User: The target is a lipoyl-binding domain-containing protein from Bacillota.

Target sequence (residues unprefixed): MEKKLLMPKLRPEMEKAVLCAWLKEVGDEIKSGEPVYEIETDKVVTQVESSYDGVLKSKLYEEGDTVDVLLPVALVEEKQEAV

Starting antibody Fv (heavy H: and light L:, each numbered sequentially): VH: EVKLHQSGAELVNPGASVKISCKAPGYTSTIFLMEWVKQRPGHGLEWIGEIVSNDGDINYNEKFKDKATFTADTSSNTAYMQLSSLTSDDSAVYYCAKQALLYWGQGTTVTVSS VL: DIELTQSPSSMYASLGERVTITCKASQDVEKYLNWFQQKPGKSPKTLIYHATRLQDGVPSRFSGSGSGQDYSLIISSLEFEDMGIYYCLQGLSTPSTFGGGTKLELK

Computed backbone of the complex, before any changes:
């Protein structure tokens, strides 16, 4: 089952952020709570964690891209066995 | 406003194939996620599947895995869906959509003659 | 697959009336819930994404609310141009799925 990781909306007034680094490569295993990419807002770099266990399937943006909040940034193939 | 442009209507014989194109504007990201949706009167909307343009990652709805084939051409920002072995059940309007079904194309009507 | 149940399936409303359309998901969709409008013979037009976020170019009389399994689309004051069919869709997990639609007509 495929899930989407979104550009987080960290504050009510936040409209966008810069994707500044990927911390995983396509094909890497990801655990819930594990950082996948970094974003920059107002000179603050924040790591974005996966909410899902699985494998990074696709990156939808390149480092340096500005992305509006709540748009998909990555695709993760989720493991369905978790409880 | 993002406008997706789909190829024109198709009238085809049973058993034939058809290939629908969907072109995105060239000024956005070099990577795009394109999804395909079928709409028939009385059957609502059905998600056919998706393709990521640069790595060719594809996910088909199980219902359509033997019907639809996706390809993409990153240099022209165009995605394609081929429908094979057409029957009357394949007569529908087909949409492409981008960014997790956020931006929609104008639709392509496929009519399979009897 | 995640099932989406829209209510009502059709309705009549007067100009200036507040309209509420609901969408119930068979499981938590984590606000990965969009609303779109479709007029006869036209392509879908997204109104709301991520449950509450208004798409650029959509009038502010449209709003969305909800979380978990229960979501609503609200038109604060109905305009003539708002006639059509409204759908919810979930994009949390594949396959993406759609509500059955709500046909909105003027009295």
């Amino acid at each position: 089952m495929e899930k989407k990781l979104l550009m987080p909306k960290l504050r009510p007034e936040m409209e966008k952020a810069v994707l500044c680094a990927w911390l995983k490569e396509v094909g890497d295993e990801i655990k819930s709570g594990e950082p996948v990419y970094e974003i920059e807002t107002d000179k603050v770099v924040t790591q974005v964690e996966s909410s899902y266990d699985g494998v990074l399937k696709s990156k939808l943006y390149e480092e340096g891209d500005t992305v509006d909040v709540l748009l998909p940034v990555a695709l993760v193939e989720e493991k369905q066995e978790a409880v | 406003e993002v406008k997706l442009h789909q190829s024109g209507a198709e009238l085809v014989n049973p058993g034939a194939s058809v290939k629908i194109s969907c072109k995105a504007p060239g000024y956005t990201s070099t990577i795009f996620l394109m999804e395909w949706v079928k709409q028939r009167p009385g059957h609502g909307l059905e998600w056919i599947g998706e393709i990521v343009s640069n790595d060719g990652d594809i996910n088909y709805n199980e219902k359509f895995k033997d019907k639809a084939t996706f390809t993409a051409d990153t240099s022209s920002n165009t995605a394609y869906m081929q429908l094979s072995s057409l029957t009357s059940d394949d007569s529908a309007v087909y949409y492409c959509a981008k960014q997790a079904l956020l931006y929609w194309g104008q639709g392509t009507t496929v009519t399979v003659s009897s | 697959d995640i099932e989406l149940t829209q209510s009502p399936s059709s309705m009549y409303a007067s100009l200036g009336e507040r309209v509420t359309i609901t969408c119930k998901a068979s499981q938590d969709v984590e606000k990965y819930l969009n609303w779109f409008q479709q007029k006869p013979g036209k392509s879908p037009k997204t109104l709301i994404y991520h449950a509450t976020r208004l798409q650029d170019g959509v009038p502010s009389r449209f709003s969305g609310s909800g979380s978990g399994q229960d979501y609503s689309l609200i038109i604060s004051s109905l305009e003539f141009e708002d006639m059509g069919i409204y759908y919810c869709l979930q994009g949390l997990s594949t396959p993406s799925t759609f509500g059955g639609g709500t046909k909105l007509e003027l009295k």

Every structure and effect here comes from a computer prediction, with nothing measured in a lab.

If the starting design acquires H:S29P/L:L92D/L:S93D, which way does binding move?

Reply: Probably nowhere; the prediction stays flat. In CDR-L3, L:D92 trades packing against K3 for a salt bridge to it, and L:D93 keeps M1 but loses K3. H:P29 in CDR-H1 settles against Y61. Meanwhile L:E30 and L:Y32 lose their hydrogen bonds to Y52 and the K4 backbone, which may cancel the gains. The starting design remains the parent sequence.

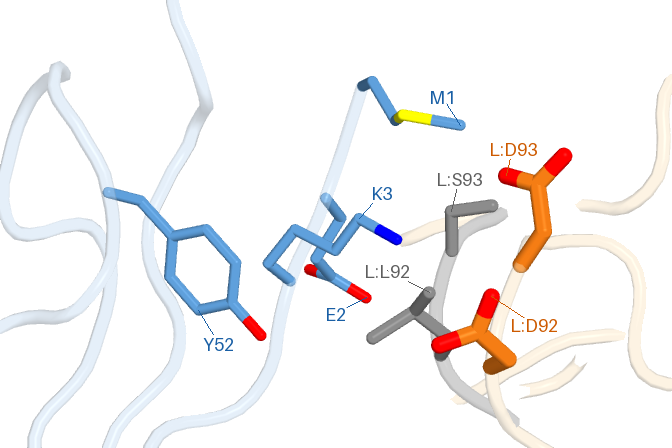
L:L92D/L:S93D near M1, E2, K3 and Y52, with old side chains gray, new ones orange and target residues blue. These views use one predicted model apiece and draw its polar contacts as dashes; a bond that most other predictions lack is treated as absent in the text.

User: Describe the binding consequence of L:G91E.

Reply: Improvement, as predicted. The CDR-L3 glycine offers K4 only a backbone hydrogen bond. Glutamate adds a negative side chain that forms a salt bridge with this lysine, the likely source of the gain. This variant becomes the parent sequence.

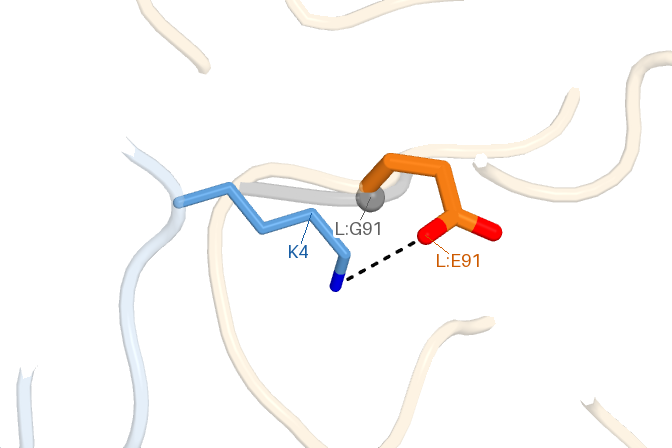
L:G91E beside target K4.

User: Does the L:Y32Q/L:S93E variant bind more tightly than the parent sequence?

Reply: Yes, more tightly in the model. Glutamine at L:32 in CDR-L1 stays against L6 but gives up the tyrosine's packing and hydrogen bond with K4. L:E93 still touches M1 and K3 and adds a salt bridge to K3. Pairing another lysine may help, but the two effects cannot be separated. Both substitutions carry forward.

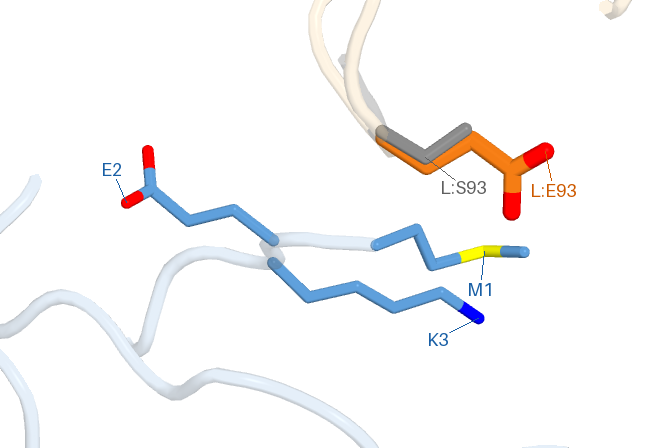
L:S93E with target M1, E2 and K3.

User: Would ordering H:S29K/H:E50W/L:E93S give me a better binder than I have now?

Reply: Yes, a better binder is predicted. H:K29 keeps the serine's contact with Y61 and adds a hydrogen bond to the T66 backbone. In CDR-H2, H:W50 replaces a negative charge close to E2 with a ring lying against E2, K4 and L75. Together these apparently outweigh the K3 salt bridge lost when L:93 returns to serine. All three enter the parent sequence.

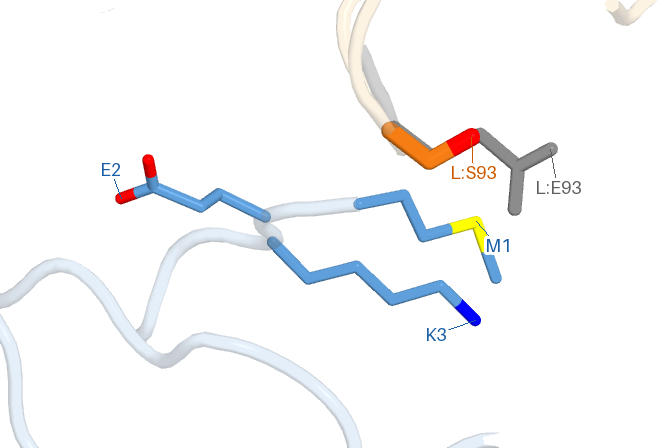
L:E93S with target M1, E2 and K3.

User: Assess whether H:I31L damages binding.

Reply: It does; predicted binding suffers badly. The CDR-H1 isoleucine rests on L60 and Y61, whereas leucine finds no lasting contact here. Nearby H:K29 also loses Y61 and T66. Both side chains are hydrophobic and equal in size, so isoleucine's particular shape may help seat the loop. H:I31 stays.

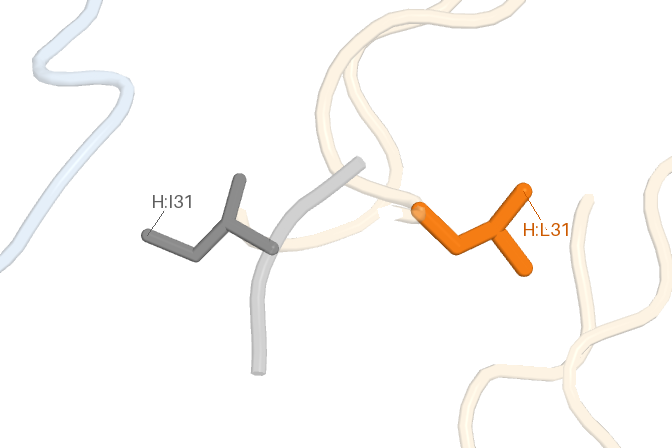
H:I31L, with the old binder laid onto the new pose and no target residue close enough to draw.

User: Would H:Y27F/H:D57M be a gain or a loss for binding?

Reply: A large predicted loss. H:M57 in CDR-H2 removes a negative charge near E2 and still touches target K57, while neither ring at H:27 has a steady target contact. Yet H:K29 and H:T30 lose their hydrogen bonds to T66 and E62. An indirect disturbance of CDR-H1 is plausible, though either substitution could cause it. Neither is kept.

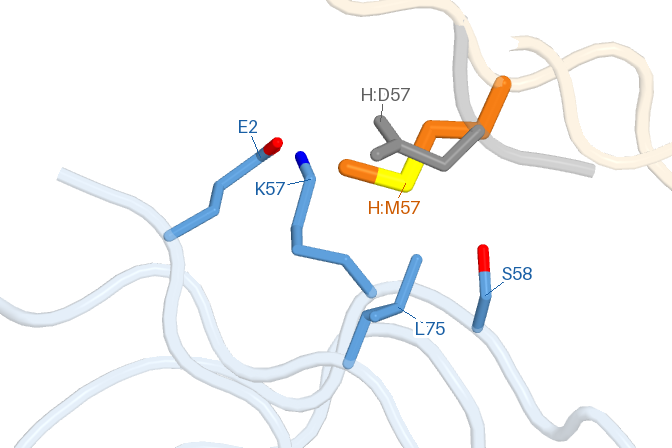
H:D57M among target E2, K57, S58 and L75.

User: Suppose the parent sequence acquires H:I31F/L:Y49R/L:E91Y. Which way does binding move?

Reply: Sharply downward, the model predicts. H:F31 spreads across K59 through E62, and the framework residue L:R49 hydrogen-bonds to the V69 and L70 backbones, which tyrosine only grazes. However, L:Y91 forfeits the K4 salt bridge, and H:K29 loses Y61 and T66. The added contacts seem a poor exchange for these, and the parent sequence stands.

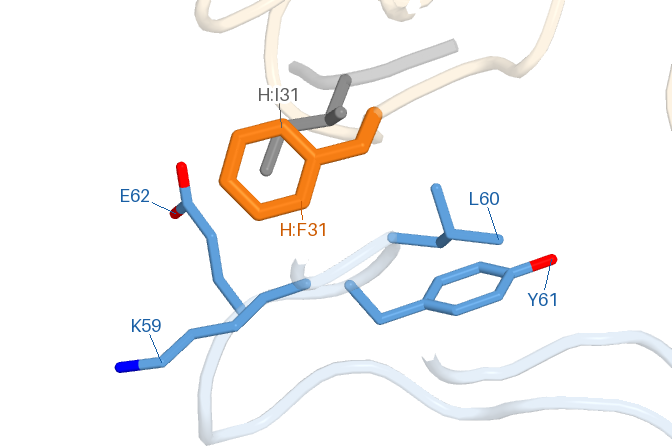
H:I31F beside target K59, L60, Y61 and E62.

User: What does H:G56N/L:L92I do to binding?

Reply: Decline, by prediction. Asparagine at H:56 in CDR-H2 only brushes K57 and S58, adding little over glycine. Isoleucine at L:92 loses the leucine's packing against K3, and L:T94 stops packing against E2. A looser CDR-L3 fit may be responsible, and neither substitution carries forward.

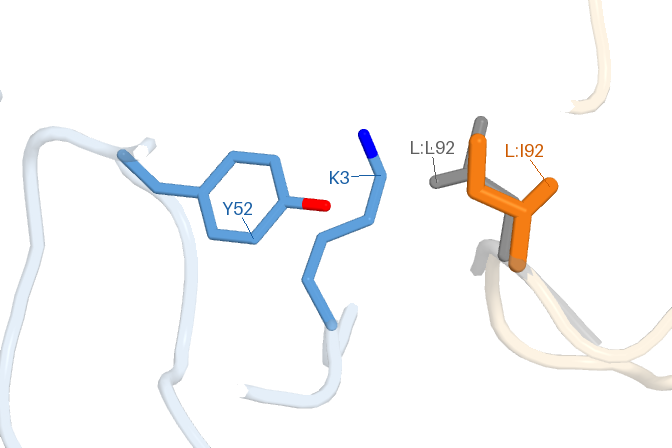
L:L92I with target K3 and Y52.

User: Does H:T30N/L:R53V/L:E91Q bind more tightly than the parent sequence?

Reply: No, it is expected to bind far less tightly. The model cannot place this variant reliably, so its contacts are unknown. In the parent sequence, H:T30 hydrogen-bonds to E62, L:R53 in CDR-L2 pairs with E15 despite lying near K9, and L:E91 pairs with K4. Removing the charges behind two salt bridges could be costly. The variant is dropped.

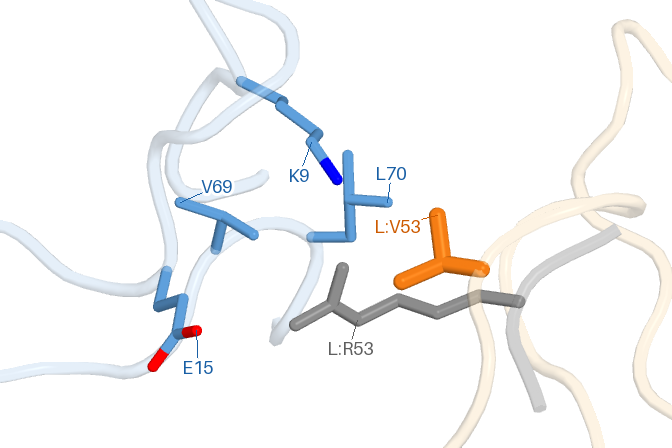
L:R53V with target K9, E15, V69 and L70.

User: Would ordering H:G56S/H:L101A/L:Y49W get me a better binder?

Reply: Yes, a better one according to the model. H:S56 turns a glancing contact with S58 into a hydrogen bond. L:W49 lies against L70 and L71, hydrophobic residues that plausibly suit its larger ring, and L:R53 now touches L70 too. H:101 in CDR-H3 has no steady target contact before or after. The credit belongs to the group, and all three join the parent sequence.

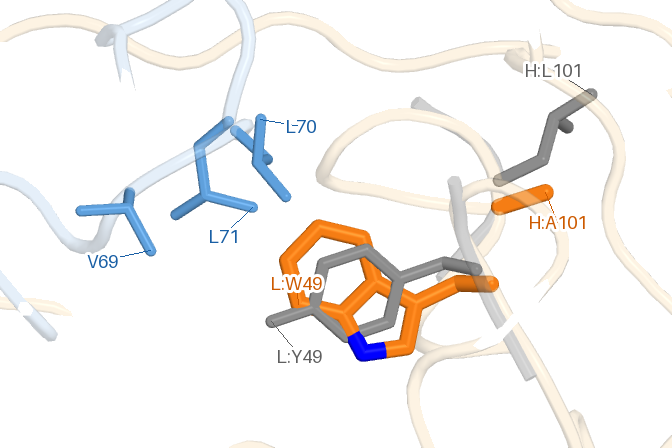
L:Y49W/H:L101A with target V69, L70 and L71.

User: Assess whether H:T30R/H:I31R/L:E91Y harms binding.

Reply: It does; computed binding falls steeply. H:R30 exchanges the E62 hydrogen bond for a salt bridge with D65, and H:R31 leaves L60 to hydrogen-bond with the K59 backbone. L:Y91 again loses the K4 salt bridge, and H:K29 lets go of Y61, D65 and T66. The new polar contacts apparently cannot compensate, so nothing is kept.

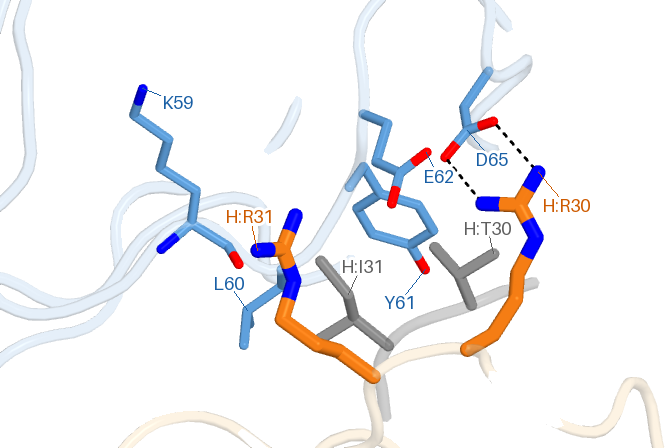
H:T30R/H:I31R near target K59, L60, Y61, E62 and D65.

User: Is H:L102F a gain or a loss?

Reply: A loss in predicted binding. This CDR-H3 leucine only skims L71, and phenylalanine makes no stable target contact, which alone explains little. But H:K29 loses its bond to T66 and H:T30 loses E62, suggesting that the bulkier ring shifts CDR-H1 indirectly. H:L102 stays.

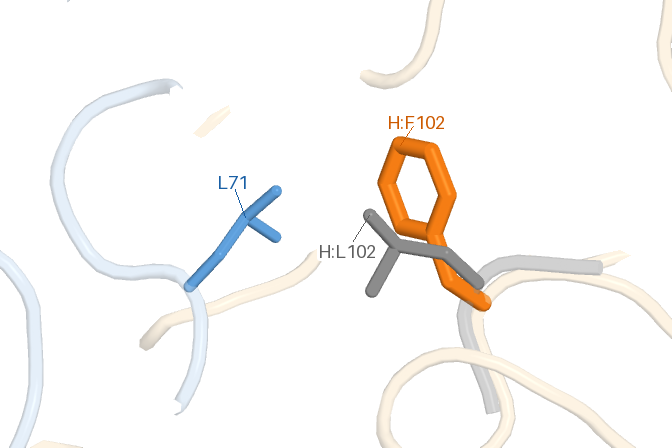
H:L102F with target L71.

User: With H:I31D/L:Q32H added to the parent sequence, where does binding go?

Reply: Most likely far downward, with no dependable pose predicted. In the parent sequence, H:I31 and L:Q32 lean on L60 and L6. A charged aspartate would probably suit hydrophobic L60 poorly, although the histidine may contribute too. The parent sequence is unchanged.

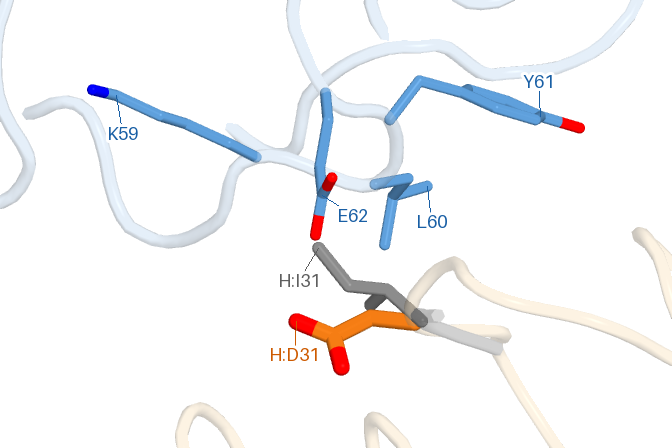
H:I31D with target K59, L60, Y61 and E62.

User: Give me a verdict on the effect of H:I31V/H:N59H/L:W49T on binding.

Reply: Decline, as modelled. H:V31 still reaches L60, and H:H59 in CDR-H2 preserves the asparagine's hydrogen bond to E2. The small L:T49 loses both L70 and L71, and L:R53 also comes off L70. Uncovering those leucines is the most visible explanation, though it is not tested alone. The variant is set aside.

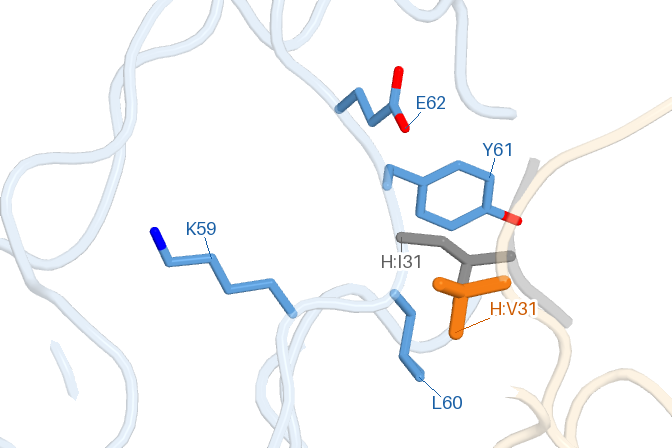
H:I31V beside target K59, L60, Y61 and E62.

User: Does the H:I31L/H:L102D variant hold the target more tightly than the parent sequence?

Reply: No, less tightly in the prediction. This time leucine at H:31 does keep contact with L60, while H:D102 loses a faint contact with L71. The hydrogen bonds from H:K29 to T66 and H:T30 to E62 disappear, so touching L60 seems insufficient to hold CDR-H1 in place. Neither substitution is retained.

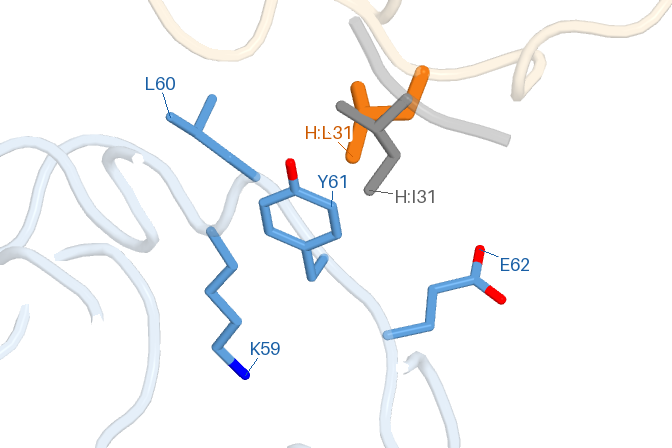
H:I31L beside target K59, L60, Y61 and E62.

User: If I order H:W50Q, do I get a better binder?

Reply: No, an equivalent binder is expected. Glutamine only grazes E2, K4 and L75, where tryptophan packs, and H:N59 loses its bond to E2. New hydrogen bonds from L:Q32 and the L:L92 backbone to the K4 backbone may compensate. The large ring therefore looks dispensable, though the parent sequence keeps it.

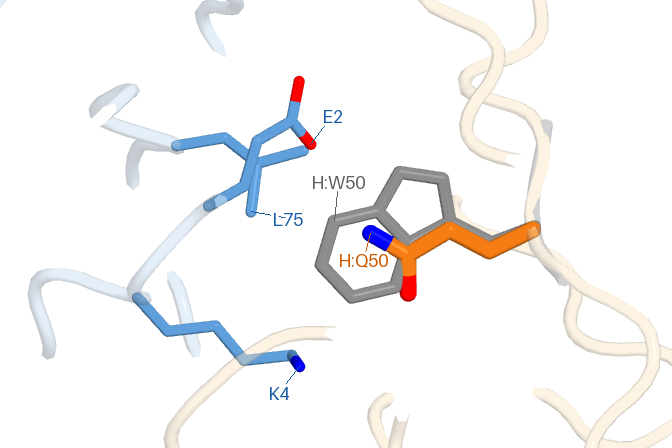
H:W50Q with target E2, K4 and L75.

User: Assess whether H:V52D/H:D57T damages binding.

Reply: It does; predicted binding suffers severely, and no trustworthy pose emerges. In the parent sequence's CDR-H2, H:V52 sits against L60, and H:D57 against K57 and L75. Placing a carboxylate by L60 may again be unfavorable, but the other variant that replaces H:D57 also fares badly, so either substitution could matter. Both are discarded.

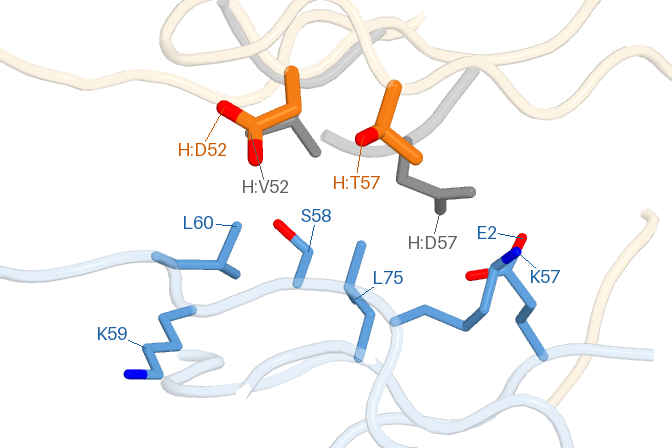
H:V52D/H:D57T laid onto the parent sequence's pose, near target E2, K57, S58, L60 and L75.

User: Which design is best overall?

Reply: The one carrying H:S29K/H:E50W/H:G56S/H:L101A/L:Y32Q/L:Y49W/L:G91E. It is predicted to bind far better than the starting design, with a confidently modelled interface.

Its sequence is: VH: EVKLHQSGAELVNPGASVKISCKAPGYTKTIFLMEWVKQRPGHGLEWIGWIVSNDSDINYNEKFKDKATFTADTSSNTAYMQLSSLTSDDSAVYYCAKQAALYWGQGTTVTVSS VL: DIELTQSPSSMYASLGERVTITCKASQDVEKQLNWFQQKPGKSPKTLIWHATRLQDGVPSRFSGSGSGQDYSLIISSLEFEDMGIYYCLQELSTPSTFGGGTKLELK

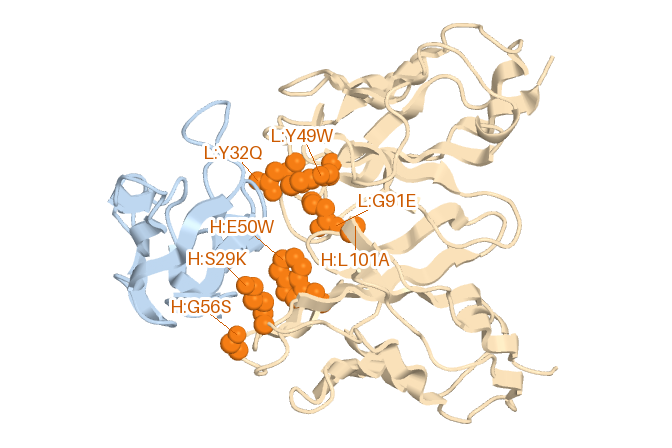
The whole final complex, with the target pale blue, the binder pale orange and side chains that differ from the start as orange spheres.

User: What does this target want from a binder?

Reply: The predictions favor glutamate at L:91 to pair with K4, and isoleucine at H:31 against L60. Single substitutions support both. L60 is also covered by hydrophobic H:L33 and H:V52, while nearby H:K29 and H:T30 hydrogen-bond to the T66 backbone and E62. Many weaker variants lose one or both of those bonds.

Evidence from combined substitutions favors tryptophan at L:49 over L70 and L71, a small hydroxyl side chain at H:56 for S58, leucine at L:92 against K3, and arginine at L:53 for E15. At H:50, beside acidic E2, uncharged tryptophan and glutamine serve about equally.

The predictions argue against charges beside L60, giving up the K4 salt bridge, and replacing H:D57 or H:L102. They also caution against assuming that similar side chains are interchangeable, since even H:I31L sharply weakens modelled binding.